# Side-chain recognition between a minibinder and a cyanobacterial ATP-binding protein

The target, an ATP-binding protein from Cyanobacteriota or one domain of it: MLQQDHLTVCSDLAVLTQVQTWFEQFCSRSVQRFSWPENQLYKLNLALAEGFTNAVRHAHQELPPETVIEIDLFLWEDRLEIQIWDQGKPFNPEVLEEPKLGTLRQGGYGWFLLRRLADRVVYERQGVKNCLLIVKYLLPQSPLPDQGPG

The starting design, a 72-residue minibinder: MVSDELFERFQKVFKEKFGPQSKNLRYSLAKDGDDIIIQVLLNGKNHMIIIESLEQIENPEETTDEIKEMVQ

Folding the sequences together gives this model.
């Protein structure tokens, strides 16, 4: 594990700016050390936004607004992990997945979009809290071949 | 696939038309294969938008105007 951070915030979409700024600063500290494709970090930023929105709107829907959401970031040699901890009731988001059709689409489609943006997405109850795990693997080989990035 | 140059051009125009991020407006963009995926957080509402048309991607001013209408 190369880098780690933690953030605790209230259950309010108004703080999503703070959450995404914190994530961007975390990634900015690491980018010069690693061959992170910049667009992969953009995708994770979108996944963080969608995951946080799900915690506020669905998991905490009937909870007091002061109920905290905790977010952990872990940077490994080969991947970045985001954990979003909510205090809601257990929920299986896969049953609400809705495919999108068309050339310009709008909608809250959290689970489908998360899986498109990330390589691994798991939502599990752990004790009295739920954890949304979002994983993006970076380029697997540190010394890339002469072919360059594709 | 959307090239880095095409994406950066789209992103620049998008940011210019939406204006600076603030307490009430946040946005993020990423390219994904042939598409651009956009998050717009406006007045506490989170909007996720997928642009799948190369024609729309190549015309960022018109496409951004459409997105601004969608998120209002």
């Amino acid at each position: 594990m190369l880098q780690q951070d933690h953030l605790t915030v209230c259950s309010d979409l108004a703080v999503l700016t703070q959450v995404q700024t914190w994530f961007e600063q975390f990634c900015s500290r690491s980018v010069q050390r690693f061959s992170w494709p910049e667009n992969q970090l953009y995708k994770l930023n979108l996944a963080l936004a969608e995951g946080f929105t799900n915690a506020v709107r669905h998991a905490h829907q009937e909870l007091p607004p002061e109920t905290v959401i905790e977010i952990d970031l872990f940077l490994w040699e080969d991947r970045l992990e985001i954990q979003i901890w909510d205090q809601g009731k257990p929920f299986n988001p896969e049953v609400l997945e809705e495919p999108k059709l068309g050339t310009l689409r709008q909608g809250g489609y959290g689970w489908f979009l998360l899986r498109r943006l990330a390589d691994r997405v798991v939502y599990e109850r752990q004790g009295v809290k739920n954890c949304l795990l979002i994983v993006k693997y970076l380029l697997p080989q540190s010394p890339l071949p002469d072919q360059g990035p594709g | 696939m959307v090239s880095d140059e095409l994406f950066e051009r789209f992103q620049k125009v998008f940011k210019e038309k939406f204006g600076p991020q603030s307490k009430n407006l946040r946005y993020s963009l990423a390219k994904d294969g042939d598409d651009i995926i956009i998050q717009v957080l406006l007045n506490g509402k989170n909007h996720m938008i997928i642009i799948e048309s190369l024609e729309q991607i190549e015309n960022p001013e018109e496409t951004t105007d459409e997105i601004k209408e969608m998120v209002q």

The site had two parts. Target helices offered the binder's three strands a nonpolar surface around L46 and L113, bordered by Q20, E24, K43 and R116. Beside them, target residues T103 to G107 formed backbone hydrogen bonds with the binder's third strand, while target L104 faced that strand and the binder's second helix.

All structures and binding outcomes here were predicted computationally, not measured.

## 1. I51V

Taken on its own, I51V was predicted to favor binding, and it was carried forward. In the binder's third strand, valine rested against target L104 just as isoleucine had. The contacts did not explain why removing one carbon helped.

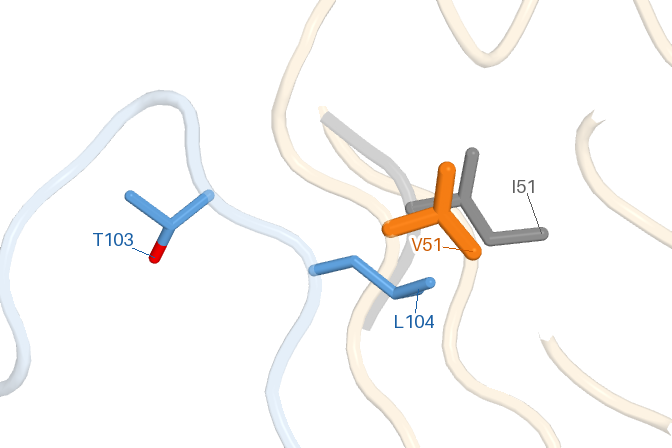
I51V beside target T103 and L104, with the old side chain gray, the new one orange and target residues blue. Throughout, dashed lines are the polar contacts of just the one model drawn; the text goes by what most predictions agree on, which may be fewer bonds.

## 2. V71R

Carrying V71R, the binder was impaired in predicted binding relative to the best design so far, so valine stayed. This second-helix residue had only grazed target Q106, and arginine found no lasting partner. The pose shifted, costing binder H47 its hydrogen bond to target Q106 and separating binder I67 and M70 from target L104. Those losses may have outweighed a new contact between binder M48 and target E50.

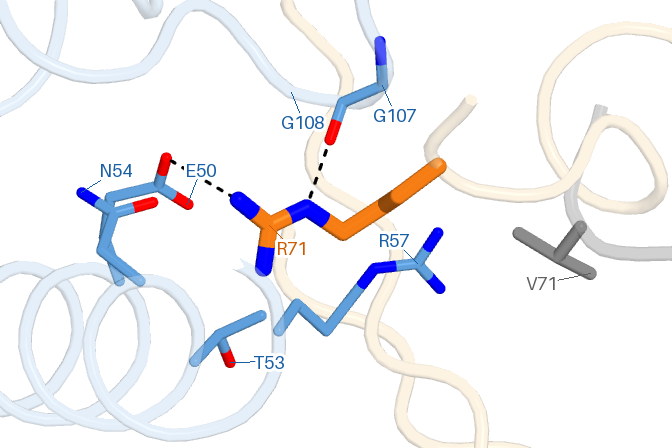
V71R, with the old binder laid onto the new pose, near target E50, T53, N54 and R57.

## 3. E66V

E66V left the binder neither more nor less potent in modelled binding and was not kept. Glutamate in the second helix had leaned on target L104. Valine lost that contact, as did binder I49 and M70, suggesting that some packing around this leucine was dispensable.

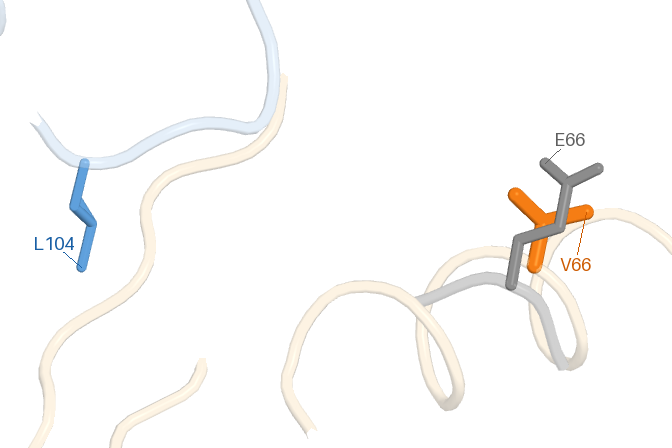
E66V and target L104.

## 4. R26D

R26D, the prediction suggested, rendered the binder far less potent than the best design so far, and it was dropped. From the first strand, arginine had formed a hydrogen bond with target Q20 and a salt bridge with target E24. Aspartate merely brushed target T17. It was probably too short to replace the hydrogen bond, and its negative charge could not complement a glutamate.

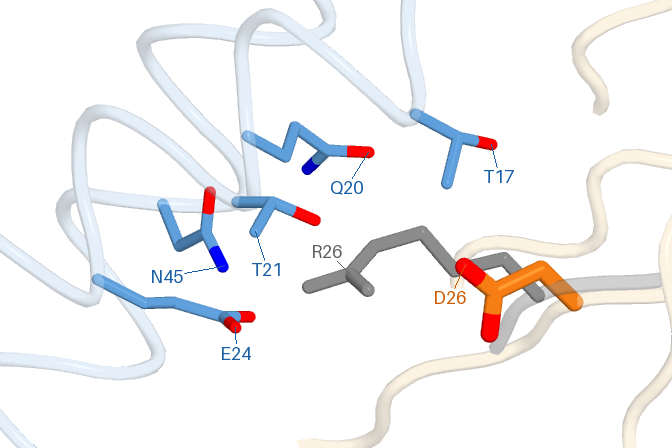
R26D among target T17, Q20, T21 and E24.

## 5. S53H

By itself, S53H appeared to favor computed binding, and it joined I51V. Serine, in the loop after the third strand, had lightly touched target T103, whereas histidine held no consistent contact. Elsewhere, binder I50 gained target R116 and binder I67 left target L104. The benefit may have been indirect.

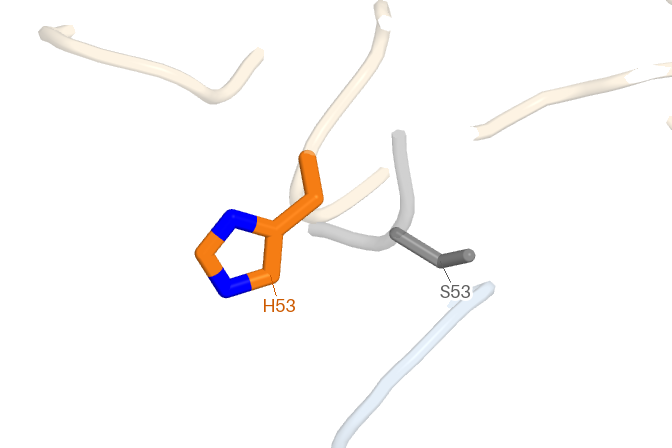
S53H, with the old binder laid onto the new pose and no target residue close enough to draw.

## 6. D32G

With D32G, the binder was severely impaired in predicted binding, and aspartate was retained. This first-strand residue had made salt bridges to both K43 and R116 of the target. With glycine, the binder could not be placed reliably. Losing an acid between two positive charges was the likely cause, although glycine could also have loosened the strand.

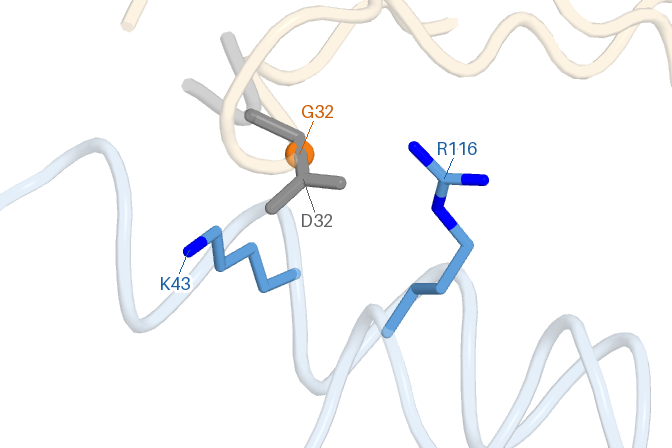
D32G with target K43 and R116.

## 7. Q11K

Q11K made the binder neither stronger nor weaker in predicted binding and was set aside. Neither residue engaged the target steadily from the first helix. Backbone hydrogen bonds appeared from binder M48 to target G107 and from binder E52 to target T103, without evident benefit.

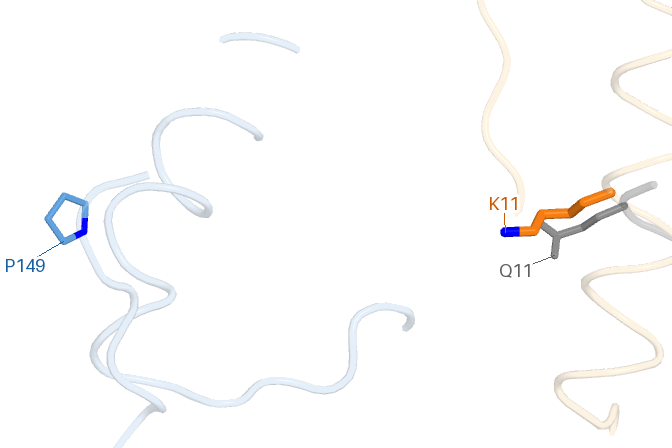
Q11K near target P149.

## 8. I37F

Relative to the best design so far, I37F was expected to render the binder far less potent, and it was rejected. Isoleucine in the second strand had nestled against target L46, L113 and L117. Phenylalanine kept the latter two and met target R116, but lost target L46. Binder L41 also parted from target L16 and T17. Despite some new third-strand contacts, the bulky ring may have kept the sheet from seating against the helices.

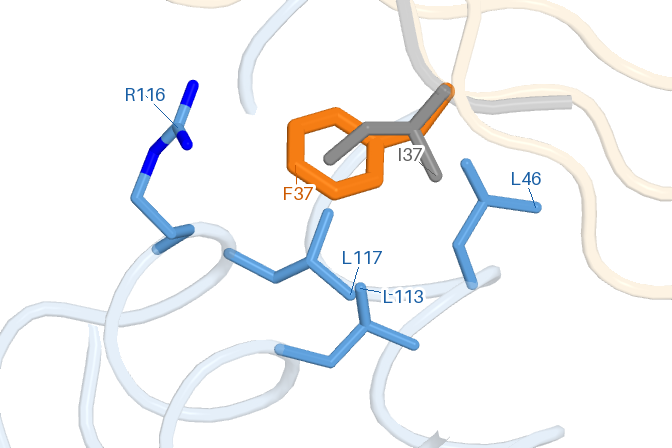
I37F among target L46, L113, R116 and L117.

## 9. D4R

Taken alone, D4R appeared to disfavor modelled binding and was discarded. This first-helix position had no stable target contact before or after. Binder E52 gained a salt bridge to target R105 and binder E66 met target L104, while binder L41 lost target T17. These mixed changes did not explain the decline.

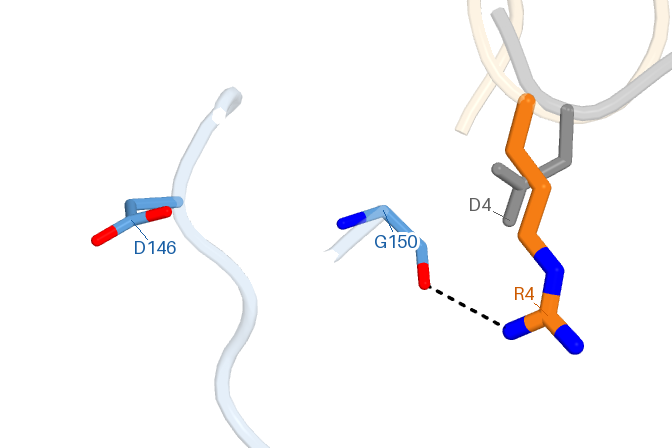
D4R near target D146 and G150.

## 10. E8Q

Carrying E8Q, the binder was essentially unchanged in predicted binding, and glutamate stayed. Neither side chain held on to the target, so this first-helix charge seemed to matter little.

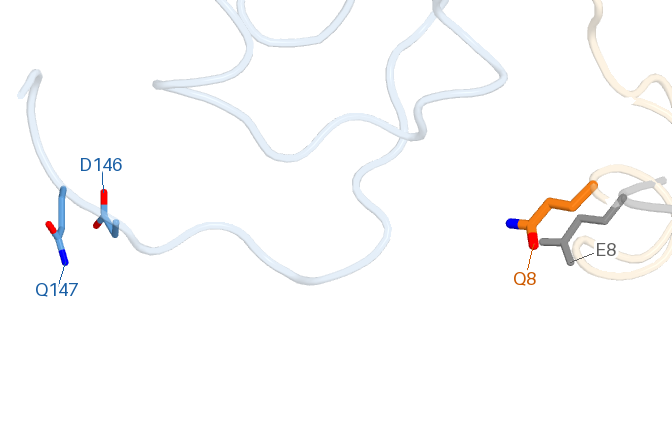
E8Q near target D146 and Q147.

## 11. I37M

I37M rendered the binder less potent in computed binding and was not kept. Like phenylalanine, methionine touched target L113, R116 and L117 but missed target L46. Hydrophobicity alone therefore seemed insufficient. A flexible chain may have been easier to accommodate than a ring, yet a poorer fit than compact, branched isoleucine.

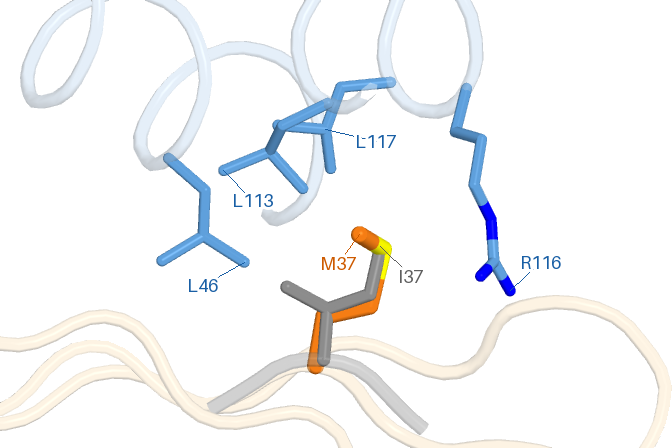
I37M among target L46, L113, R116 and L117.

## 12. Q39N

Q39N was predicted to leave the binder far less potent than the best design so far, and it was dropped. Glutamine in the second strand had hydrogen-bonded to target Q20 while lying against target L46. With asparagine, no dependable binding arrangement emerged. The same amide on a chain one carbon shorter probably could not reach its partner.

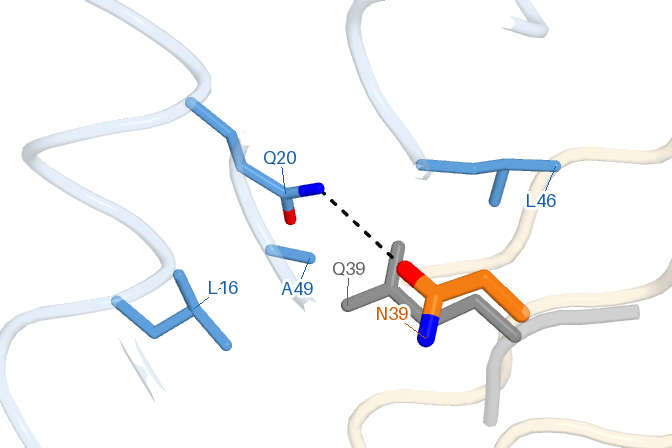
Q39N with target L16, Q20, L46 and A49.

## 13. S28V

On its own, S28V was predicted to favor binding, and it was carried forward with I51V/S53H. Serine in the first strand had scarcely reached target L46, whereas valine fitted against target Y42, N45 and L46. A branched nonpolar residue, well suited to a strand, plausibly filled unused space. Binder I50 also gained target R105, and binder I67 regained target L104, while binder M70 lost target R105.

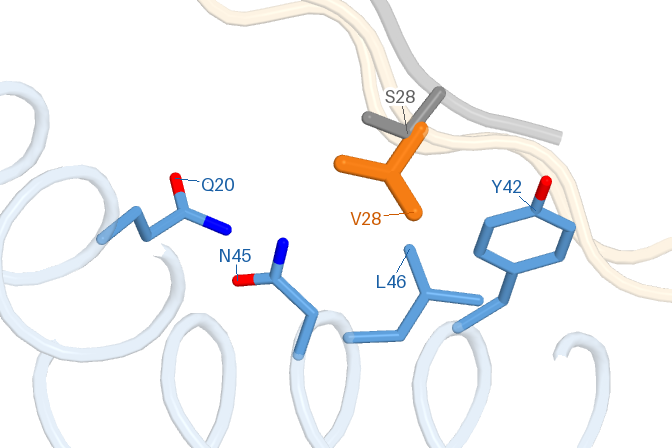
S28V with target Q20, Y42, N45 and L46.

## 14. V51K

Bearing V51K, the binder was greatly impaired in modelled binding, so valine remained. Lysine touched target L101 instead of L104, and the interface rearranged. Binder N46 lost its hydrogen bond to target T53 and binder K31 its packing against target N39, while new contacts included binder H47 with target L16. A charge was probably unwelcome beside the leucine that valine had covered.

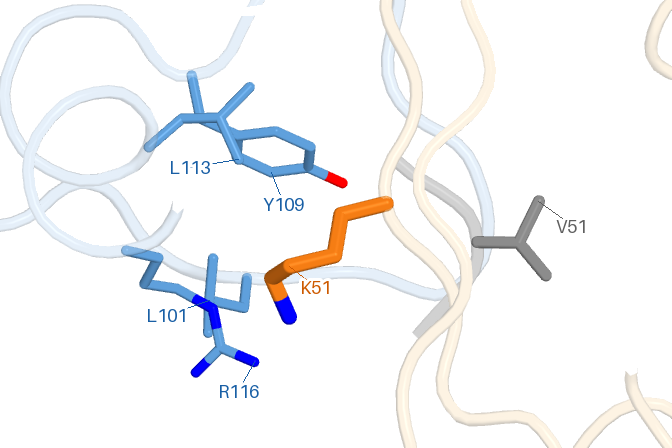
V51K, with the old binder laid onto the new pose, near target L101, Y109, L113 and R116.

## 15. V51L

V51L rendered the binder about equally potent in prediction and was not adopted. Leucine lacked valine's steady contact with target L104, so that contact seemed inessential. This suggested that lysine's penalty had come from what it introduced, most likely its charge.

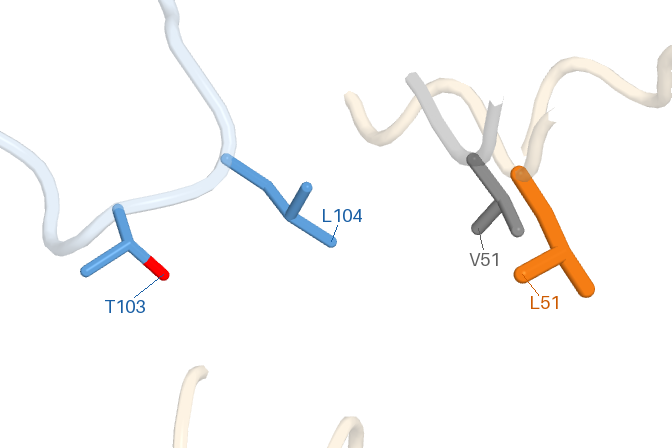
V51L beside target T103 and L104.

## 16. M70G

M70G, as modelled, seemed to leave the binder as potent as the best design so far, and methionine stayed. Glycine gave up this second-helix position's contacts with target L104 and Q106. Binder I50 and I67 also lost packing, while binder E52 gained target L101. The methionine apparently contributed little overall.

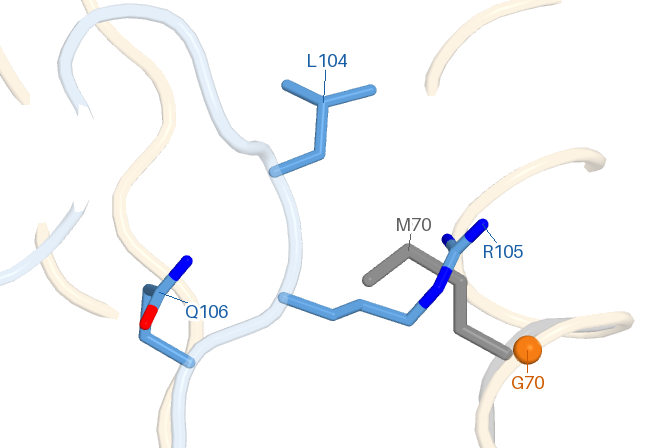
M70G with target L104, R105 and Q106.

## 17. M70R

Taken on its own, M70R appeared neutral for predicted binding and was set aside. Arginine preserved the contact with target L104 but not with target Q106. Tolerance of both glycine and a long charged chain pointed to a permissive position.

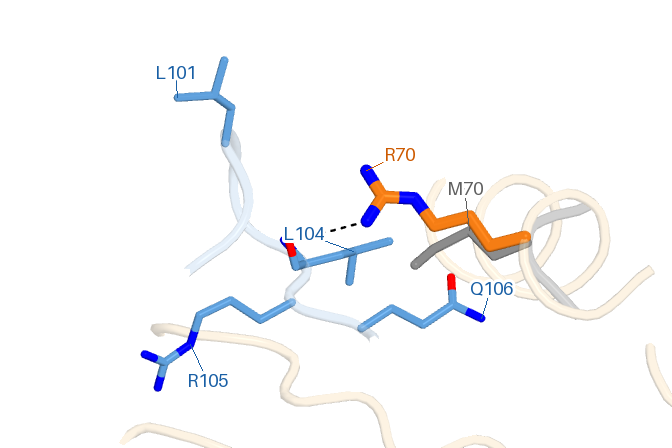
M70R with target L101, L104, R105 and Q106.

## 18. Q39A

Carrying Q39A, the binder was far weaker in computed binding than the best design so far, and glutamine was retained. It had hydrogen-bonded to target Q20 and touched target L46 and A49, whereas the alanine variant could not be positioned with confidence. Together with Q39N, this implied a need for a side chain long enough to deliver the amide.

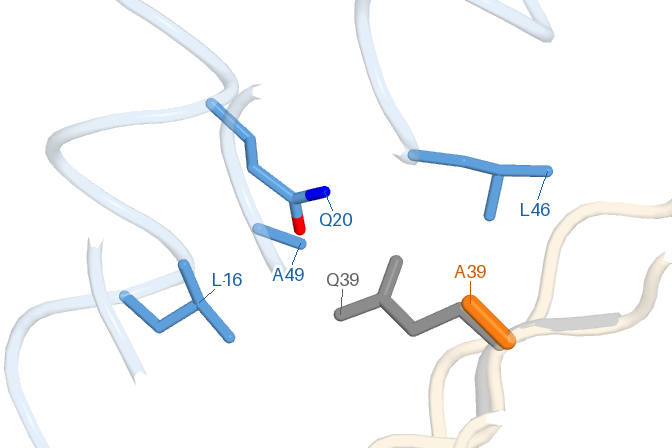
Q39A with target L16, Q20, L46 and A49.

## 19. K68L

K68L made the binder neither more nor less potent in predicted binding and was not kept. Neither residue made a persistent target contact from the second helix. Binder I50 lost its packing against target R105 at no apparent cost.

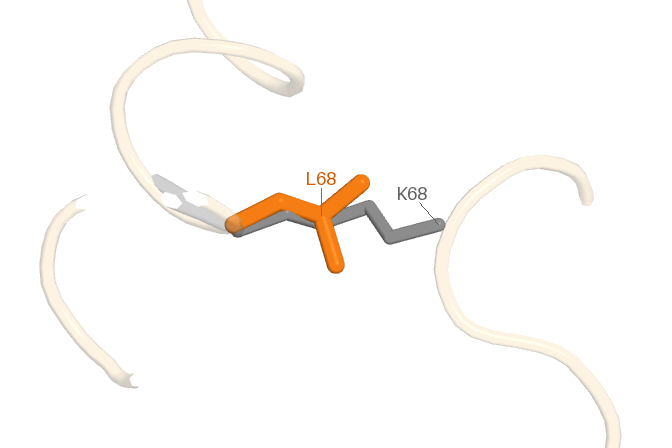
K68L, with no target residue close enough to draw.

## The best design and what the target favors

The best design overall carried S28V/I51V/S53H: MVSDELFERFQKVFKEKFGPQSKNLRYVLAKDGDDIIIQVLLNGKNHMIIVEHLEQIENPEETTDEIKEMVQ

It was predicted to bind far better than the start, with a confidently modelled interface.

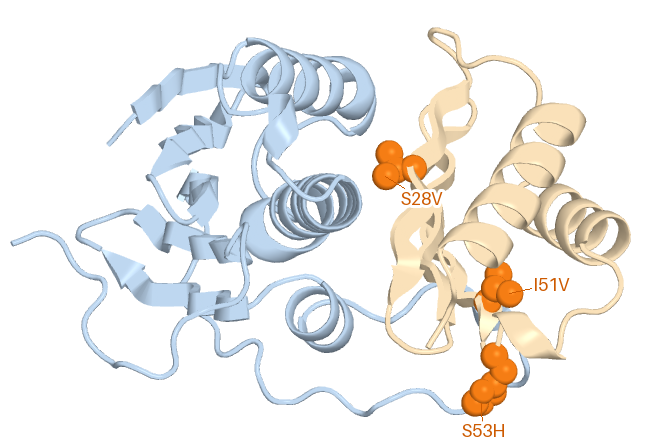
The whole final complex, with the target pale blue, the binder pale orange and side chains that differ from the start as orange spheres.

The predictions favored a binder whose first two strands matched the target's helices in shape and charge. At the nonpolar center they preferred compact, branched side chains: binder V28 against target Y42 and L46, and binder I37 against target L46, L113 and L117. Around these they favored binder R26 opposite target E24, binder D32 between target K43 and R116, and binder Q39 reaching target Q20.

Along the third strand, which paired with the target's backbone, the predictions favored valine or leucine at binder position 51. Histidine was preferred to serine at binder position 53, for unclear reasons, while positions 8, 11, 66, 68 and 70 tolerated the mutations tried. The binder changes to avoid, by these predictions, were reversing the charge at 26, removing the acid at 32, shortening 39, placing phenylalanine or methionine at 37, and introducing lysine at 51 or arginine at 4 or 71.